User: What is the target? Its sequence is: MKAQNHSLSALPTTGMIRPKNLALLLGISESTIWRKVKNGTLPRPIKLSERVSAFDAIEINHWLVECRGETL

The starting binder is a nanobody, numbered sequentially rather than by an antibody scheme: QVQLAESGGGLVQAGGSLRLSCAASGRISRILDMGWFRQAPGKERDFVAGIIVIRDSTYYADSVKGRFTITRDNYKNTLYLQMDSLKPEDTAVYYCKGFVFDSGVEEFVHVWGQGTLVTVSS

Predicted complex (target, then binder):
């Protein structure tokens, strides 16, 4: 039995993803995350509070699926 | 600059097997998704099978489910498609496609291979 319960090898399918965790999952820096949000190549985060933003896992997964098939 | 190169196509009798390979070369920091598509003469390009690398999950078109197996060699940046129980309907040019982060230009890019022909005779 594998006892690991915090693997970074899998992107969540639902819920919120903090910017640092998304950076780790995509294999890029957090500063690259923000540059790509600013230029529109990565979905915008949701503001959870005045100091906290996070990415909707559903939106991130849709963004990845669009790459696979170029489906609308 | 990222390039994909397919190989392993050819002529095979119905019921036979082939294994396609897709090698990625160039400056690649992170592969996010890879897959296989095919285009039969006079038809549009159709999805065959894919791997969402960062979810560690595979997907198959219904028409190939149970007959085709997609795998990836993480060390060689190589994608494979094992095609078993081939049918004449599988005759097509097979294309490899990738969604990658190119660290040289710091962009997410879509990359297509040149295609490899698979002909399944009855």
């Amino acid at each position: 039995m594998k006892a690991q319960n915090h693997s970074l090898s899998a992107l969540p399918t639902t819920g919120m993803i903090r910017p640092k965790n998304l950076a780790l999952l995509l294999g890029i820096s957090e500063s690259t995350i923000w540059r790509k949000v600013k230029n529109g190549t990565l979905p915008r985060p949701i503001k959870l509070s005045e100091r906290v933003s996070a990415f909707d896992a559903i939106e991130i997964n849709h963004w990845l699926v669009e790459c696979r098939g170029e489906t609308l | 600059q990222v390039q994909l190169a397919e190989s392993g196509g050819g002529l095979v009798q119905a019921g036979g097997s082939l294994r396609l390979s897709c090698a990625a070369s160039g400056r690649i920091s992170r592969i996010l998704d890879m897959g296989w598509f095919r285009q039969a003469p006079g038809k549009e390009r159709d999805f065959v099978a894919g791997i969402i690398v960062i979810r560690d999950s595979t997907y198959y078109a219904d028409s190939v489910k149970g007959r085709f197996t997609i795998t990836r060699d993480n060390y060689k940046n190589t994608l494979y498609l094992q095609m078993d129980s081939l049918k004449p309907e599988d005759t097509a040019v097979y294309y490899c496609k990738g969604f990658v982060f190119d660290s040289g230009v710091e962009e997410f890019v879509h990359v297509w291979g040149q295609g490899t022909l698979v002909t399944v005779s009855s």

Advisor: It is an AlpA family phage regulatory protein from Enterobacterales, or possibly one domain of it. The site includes a loop around L11, the stretch from L24 to K36, and a helix bearing N61, W63, L64, C67 and R68. All the structures and outcomes here are a model's predictions, and none is measured. Each mutant is compared with the parent, the best design up to that point.

User: What does F108D do in the binder's CDR3?

Advisor: It is computed to be unfavorable. F108 rests against the target's W63, whereas the mutant cannot be placed with confidence. A small, charged side chain is probably a poor partner for tryptophan's broad ring.

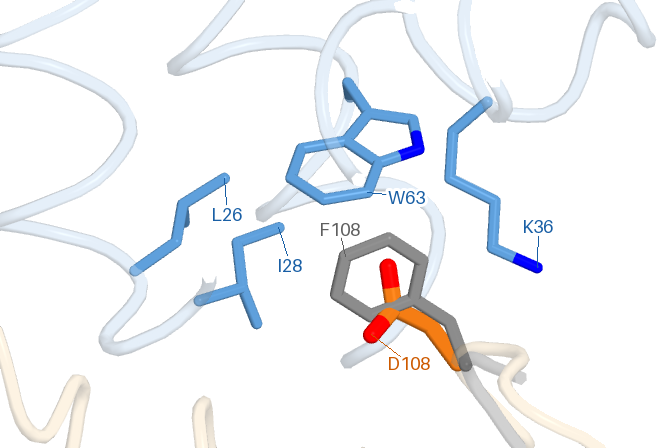
F108D is overlaid on the parent's pose, with the old side chain gray, the new one orange and target L26, I28, K36 and W63 blue. The close-ups each come from a single predicted structure, whose polar contacts are dashed; the text counts only contacts that most of the models share.

User: And I52L in CDR2 together with F99Y in CDR3?

Advisor: Predicted affinity falls. In the parent, I52 only grazes target L64 and R68, while F99 lies against W63, L64 and C67. A hydroxyl may be unwelcome on that nonpolar patch, but the mutant has no reliable pose, and neither substitution can be blamed alone.

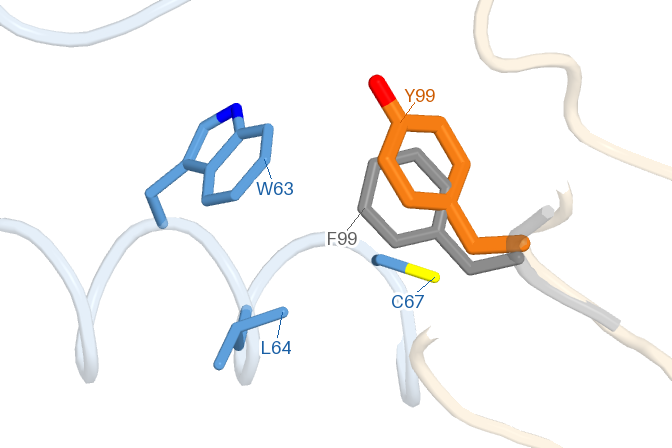
F99Y is overlaid on the parent's pose beside target W63, L64 and C67.

User: How about Y59D in CDR2 with F101T in CDR3?

Advisor: The modelled interaction gets stronger, so both carry into the new parent. Y59 hardly reaches the target's R68, and D59 has no consistent contact. F101 leans on target I28 and T32, whereas T101 hydrogen-bonds to the backbone of L26. The binder's E106 also gains contact with I28 and loses its salt bridge to R35. The new hydrogen bond may help, though the two substitutions share the credit.

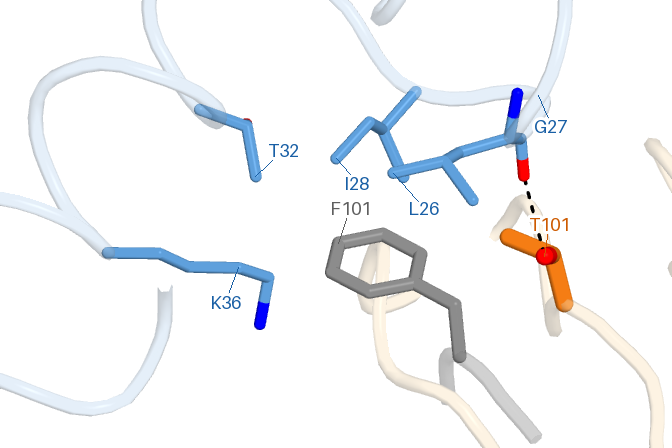
F101T is shown with target L26, G27, I28, T32 and K36.

User: What happens with E106D, also in CDR3?

Advisor: Predicted affinity increases, and D106 is kept. Both acids touch target I28 and hydrogen-bond to T32 and to the side chain and backbone of S29. Aspartate gives up some packing on T32 and a backbone hydrogen bond to K36, while the binder's T101 gains contact with I28. The contacts don't clearly explain the gain; perhaps a shorter side chain holds the same polar groups with less loss of flexibility.

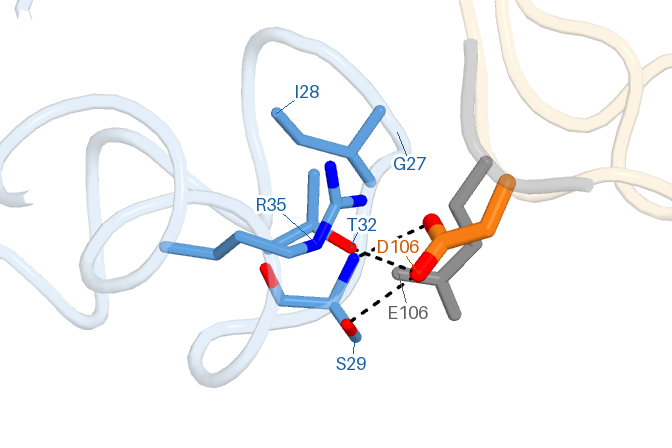
E106D is shown with target G27, I28, S29, T32 and R35.

User: What about F108L?

Advisor: It is predicted to be harmless, though no improvement, so the parent keeps F108. The ring now touches target L26, I28 and W63, and leucine retains the latter two. The binder's I54 also loses contact with L64. Hydrophobic bulk appears to matter more here than aromaticity.

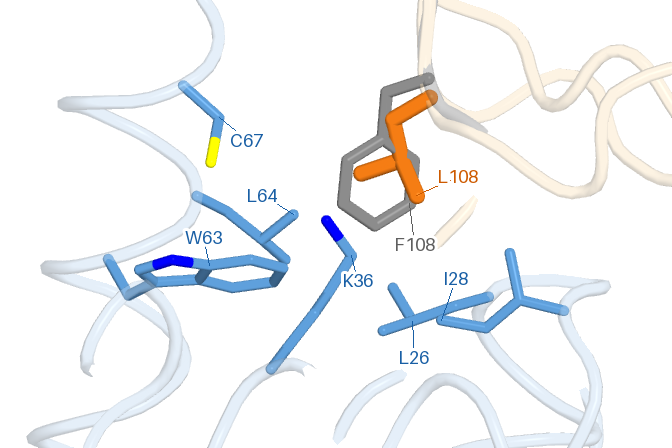
F108L is shown with target L26, I28, K36, W63, L64 and C67.

User: And R55N in CDR2?

Advisor: Predicted affinity rises sharply, making this mutant the parent. R55 merely brushes target L11, T13 and N61. N55 nestles against L11 and hydrogen-bonds to both its backbone and N61. A compact amide can donate and accept hydrogen bonds, which seems to suit this spot between loop and helix. The binder's L32 and F37 also gain contact with target L64 and R68, although CDR1 loosens around L26 and G27.

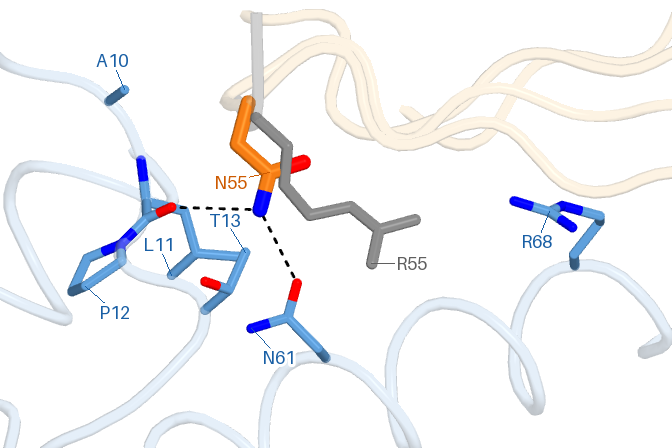
R55N is shown with target A10, L11, P12, T13, N61 and R68.

User: How does D33G in CDR1 fare?

Advisor: The modelled interaction gets weaker, and D33 stays. Aspartate lies against the target's R68 and forms a salt bridge with it, while glycine scarcely touches it. The binder's F37 also leaves R68 for G69 and T71. Those new contacts apparently cannot replace the charge pair.

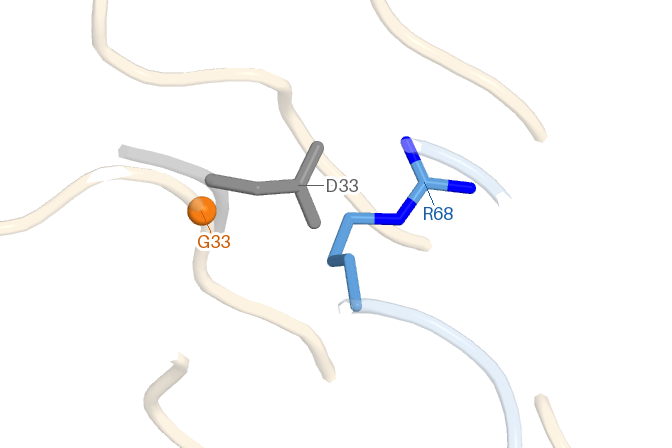
D33G is shown with target R68.

User: What does E107G do in CDR3?

Advisor: It is computed to be highly unfavorable. E107 forms a salt bridge with the target's K36, whereas glycine only skims I28. The binder's N55 also loses its hydrogen bond to the L11 backbone. Losing the charge is a likely cause, and glycine may loosen the loop as well.

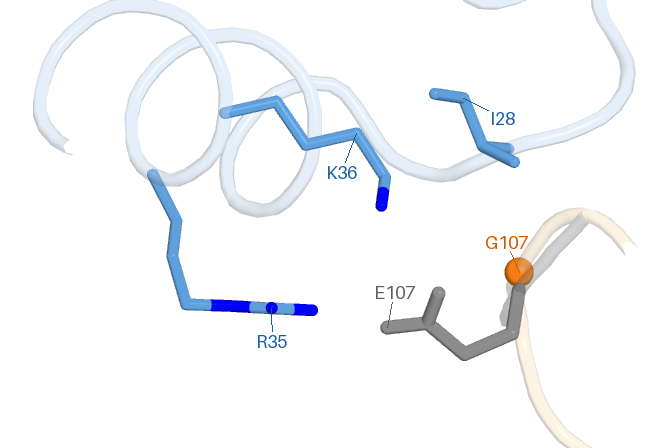
E107G is shown with target I28, R35 and K36.

User: What about D33N?

Advisor: Predicted affinity decreases. Asparagine hydrogen-bonds to the backbone of target L64 but gives up the packing and salt bridge with R68, and the binder's N55 loses its bond to the L11 backbone. Since asparagine is nearly aspartate's size, this and the glycine mutant suggest that the negative charge is what counts.

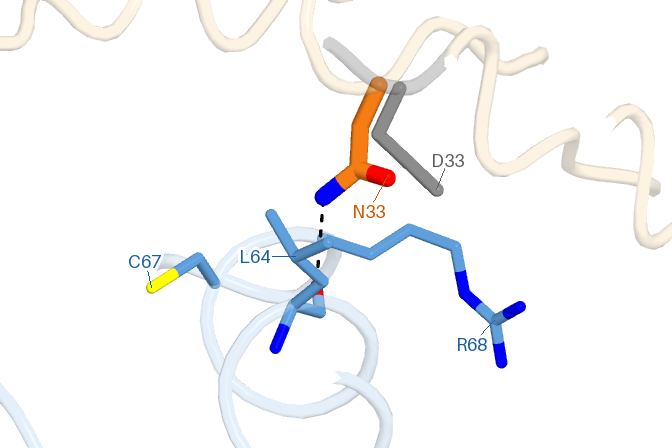
D33N is shown with target L64, C67 and R68.

User: And I54F in CDR2?

Advisor: The modelled interaction gets much weaker. Both residues touch the target's L11 and share a backbone-to-backbone hydrogen bond with it, and the ring also reaches N61 and L64. However, the pose shifts: the binder's R30 loses its bond to the L24 backbone, L32 leaves L64, and F37 leaves R68. The ring probably fits only by displacing the nanobody.

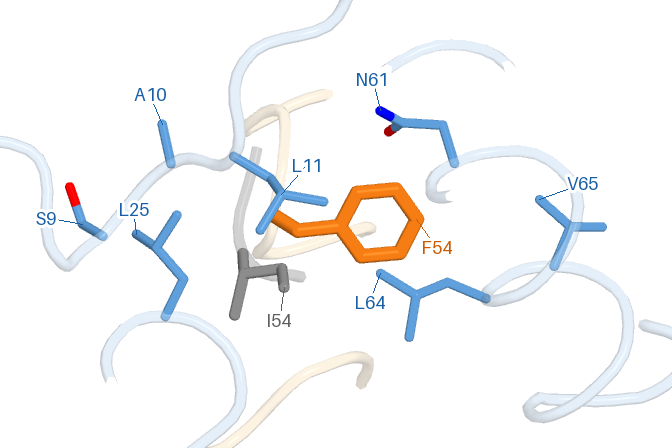
I54F is shown with target S9, A10, L11, L25, N61, L64 and V65.

User: How about E107Y?

Advisor: Predicted affinity falls steeply. Tyrosine cannot reproduce glutamate's salt bridge with target K36, and no dependable pose emerges to show what it does instead. As with glycine, the missing charge is a plausible reason.

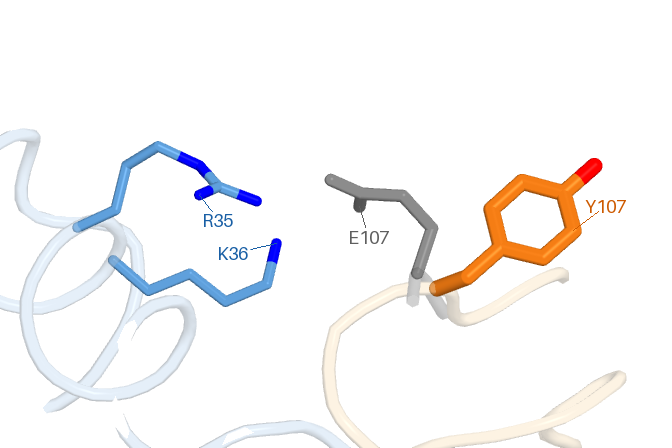
E107Y is overlaid on the parent's pose beside target R35 and K36.

User: What happens with D59S?

Advisor: It is predicted to be helpful, and S59 joins the parent. By now D59 has a salt bridge to the target's R68, which serine replaces with a hydrogen bond. The binder's I54 gains contact with L64, and its framework W112 with T71. Because the binder's D33 already pairs with R68, a small neutral partner may fit better than a second acid.

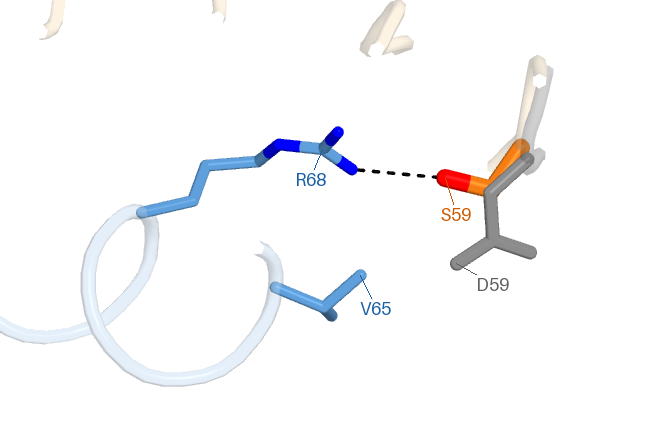
D59S is shown with target V65 and R68.

User: And D33N combined with T101F?

Advisor: The pair is predicted to be very harmful. N33 still touches target R68 but trades the salt bridge for a hydrogen bond to the L64 backbone. F101 rests on I28 and T32, giving up threonine's bond to the L26 backbone and its contact with G27. The binder's D106 gains salt bridges with R35 and K36, but R30 and I54 lose their bonds to the backbones of L25 and L11. D33N alone has a smaller predicted cost, hinting that T101F adds to it, though that comparison involves a different parent.

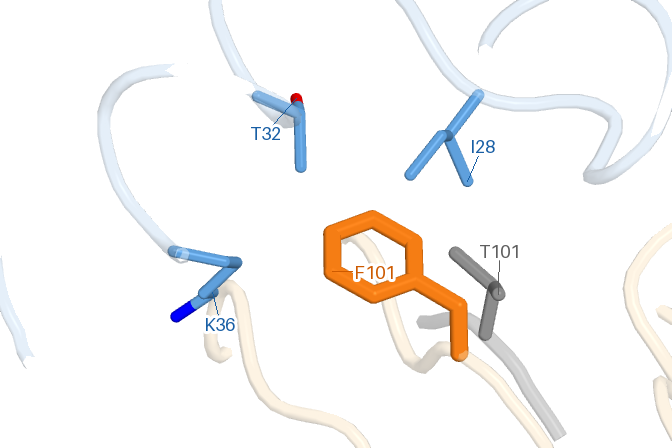
T101F is shown with target I28, T32 and K36, the old binder overlaid on the new pose.

User: What does N55R do in this parent?

Advisor: Predicted affinity decreases greatly. Arginine keeps a hydrogen bond to target N61 but loses asparagine's packing on L11 and the bond to its backbone. The pose shifts, taking the binder's L32 off L64 and its F37 and F47 off R68. This mirrors R55N and suggests that the short amide helps seat the whole nanobody.

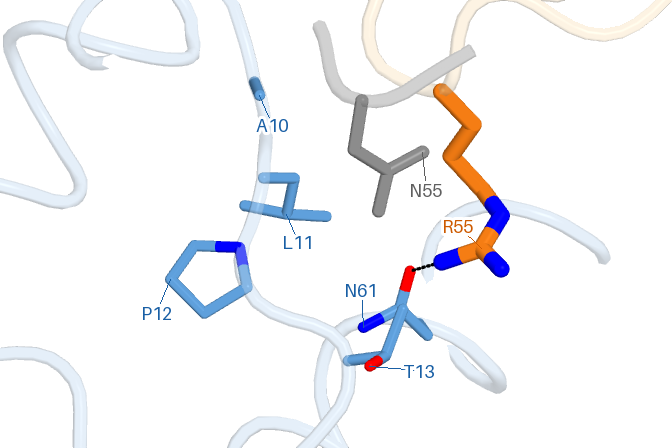
N55R is shown with target A10, L11, P12, T13 and N61.

User: How does D106A fare?

Advisor: The substitution is computed to be unfavorable. Aspartate fits against target I28, S29 and T32, hydrogen-bonding to the latter two, while alanine makes only a backbone hydrogen bond to K36. The binder's T101 and W112 also lose contact with G27 and T71. A methyl group cannot accept hydrogen bonds, which likely explains the cost.

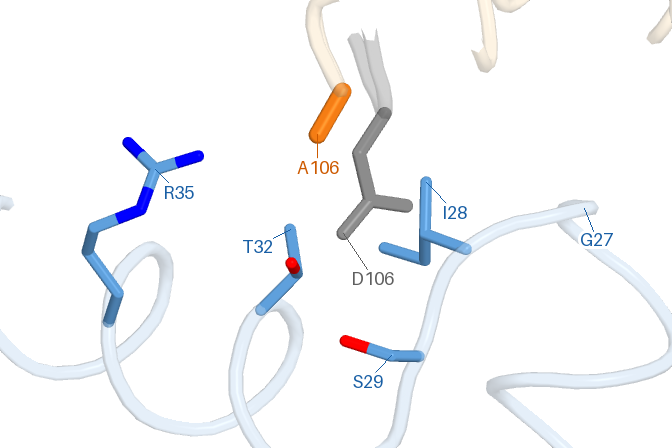
D106A is shown with target G27, I28, S29, T32 and R35.

User: What about I54K?

Advisor: It is predicted to be severely harmful. I54 sits against target L11 and L64, with its backbone bonded to that of L11, while the lysine mutant's placement is uncertain. Putting a charge between two leucines is probably costly. Together with phenylalanine, this suggests that both polarity and shape matter here.

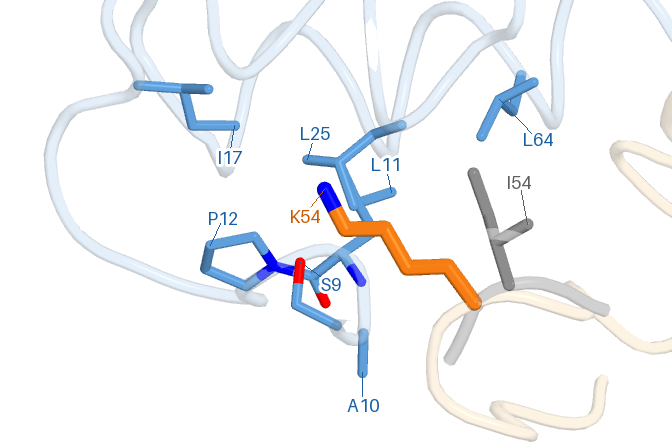
I54K is overlaid on the parent's pose beside target S9, A10, L11, P12, I17, L25 and L64.

User: And F108V?

Advisor: Predicted affinity falls. F108 spans target L26, I28, K36 and W63, whereas valine makes only glancing contact with I28 and K36. The binder's D106 also loses packing on I28 and T32. Since leucine is tolerated and still touches W63, valine seems too short.

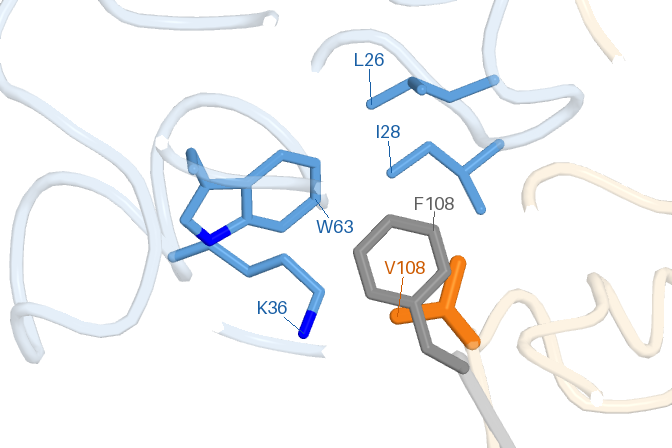
F108V is shown with target L26, I28, K36 and W63.

User: Which design is best overall?

Advisor: The parent that emerges from D59S. Relative to the start, it carries R55N, Y59S, F101T and E106D. Its predicted affinity is far higher, and its interface is modelled with confidence. Its sequence is: QVQLAESGGGLVQAGGSLRLSCAASGRISRILDMGWFRQAPGKERDFVAGIIVINDSTSYADSVKGRFTITRDNYKNTLYLQMDSLKPEDTAVYYCKGFVTDSGVDEFVHVWGQGTLVTVSS

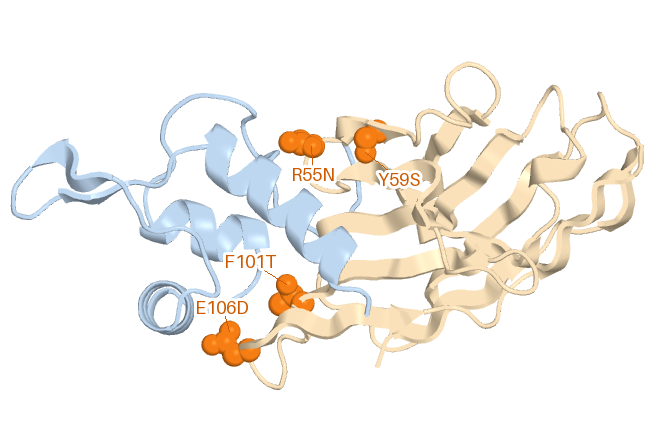
The whole final complex shows the target in pale blue, the binder in pale orange and the side chains that differ from the start as orange spheres.

User: So what does this target want from a binder?

Advisor: The predictions favor well-fitted hydrophobic side chains: isoleucine at binder position 54 against target L11 and L64, and phenylalanine or leucine at 108 against I28 and W63. The binder's L32 and F99 also cover the patch around L64, though neither is varied alone.

Around these, they favor acids at binder positions 33 and 107, facing the target's R68 and its R35 and K36, respectively. Short polar side chains suit the other key positions: asparagine at 55 for the L11 backbone and N61, aspartate at 106 for S29 and T32, and serine at 59 for R68. Threonine at 101, bonded to the L26 backbone, is supported only by paired substitutions.

On the binder, they argue against removing the charge at 33 or 107, a ring or lysine at 54, arginine at 55, alanine at 106, and a short or charged side chain at 108. An extra local contact is also a poor trade when it displaces the rest of the modelled interface.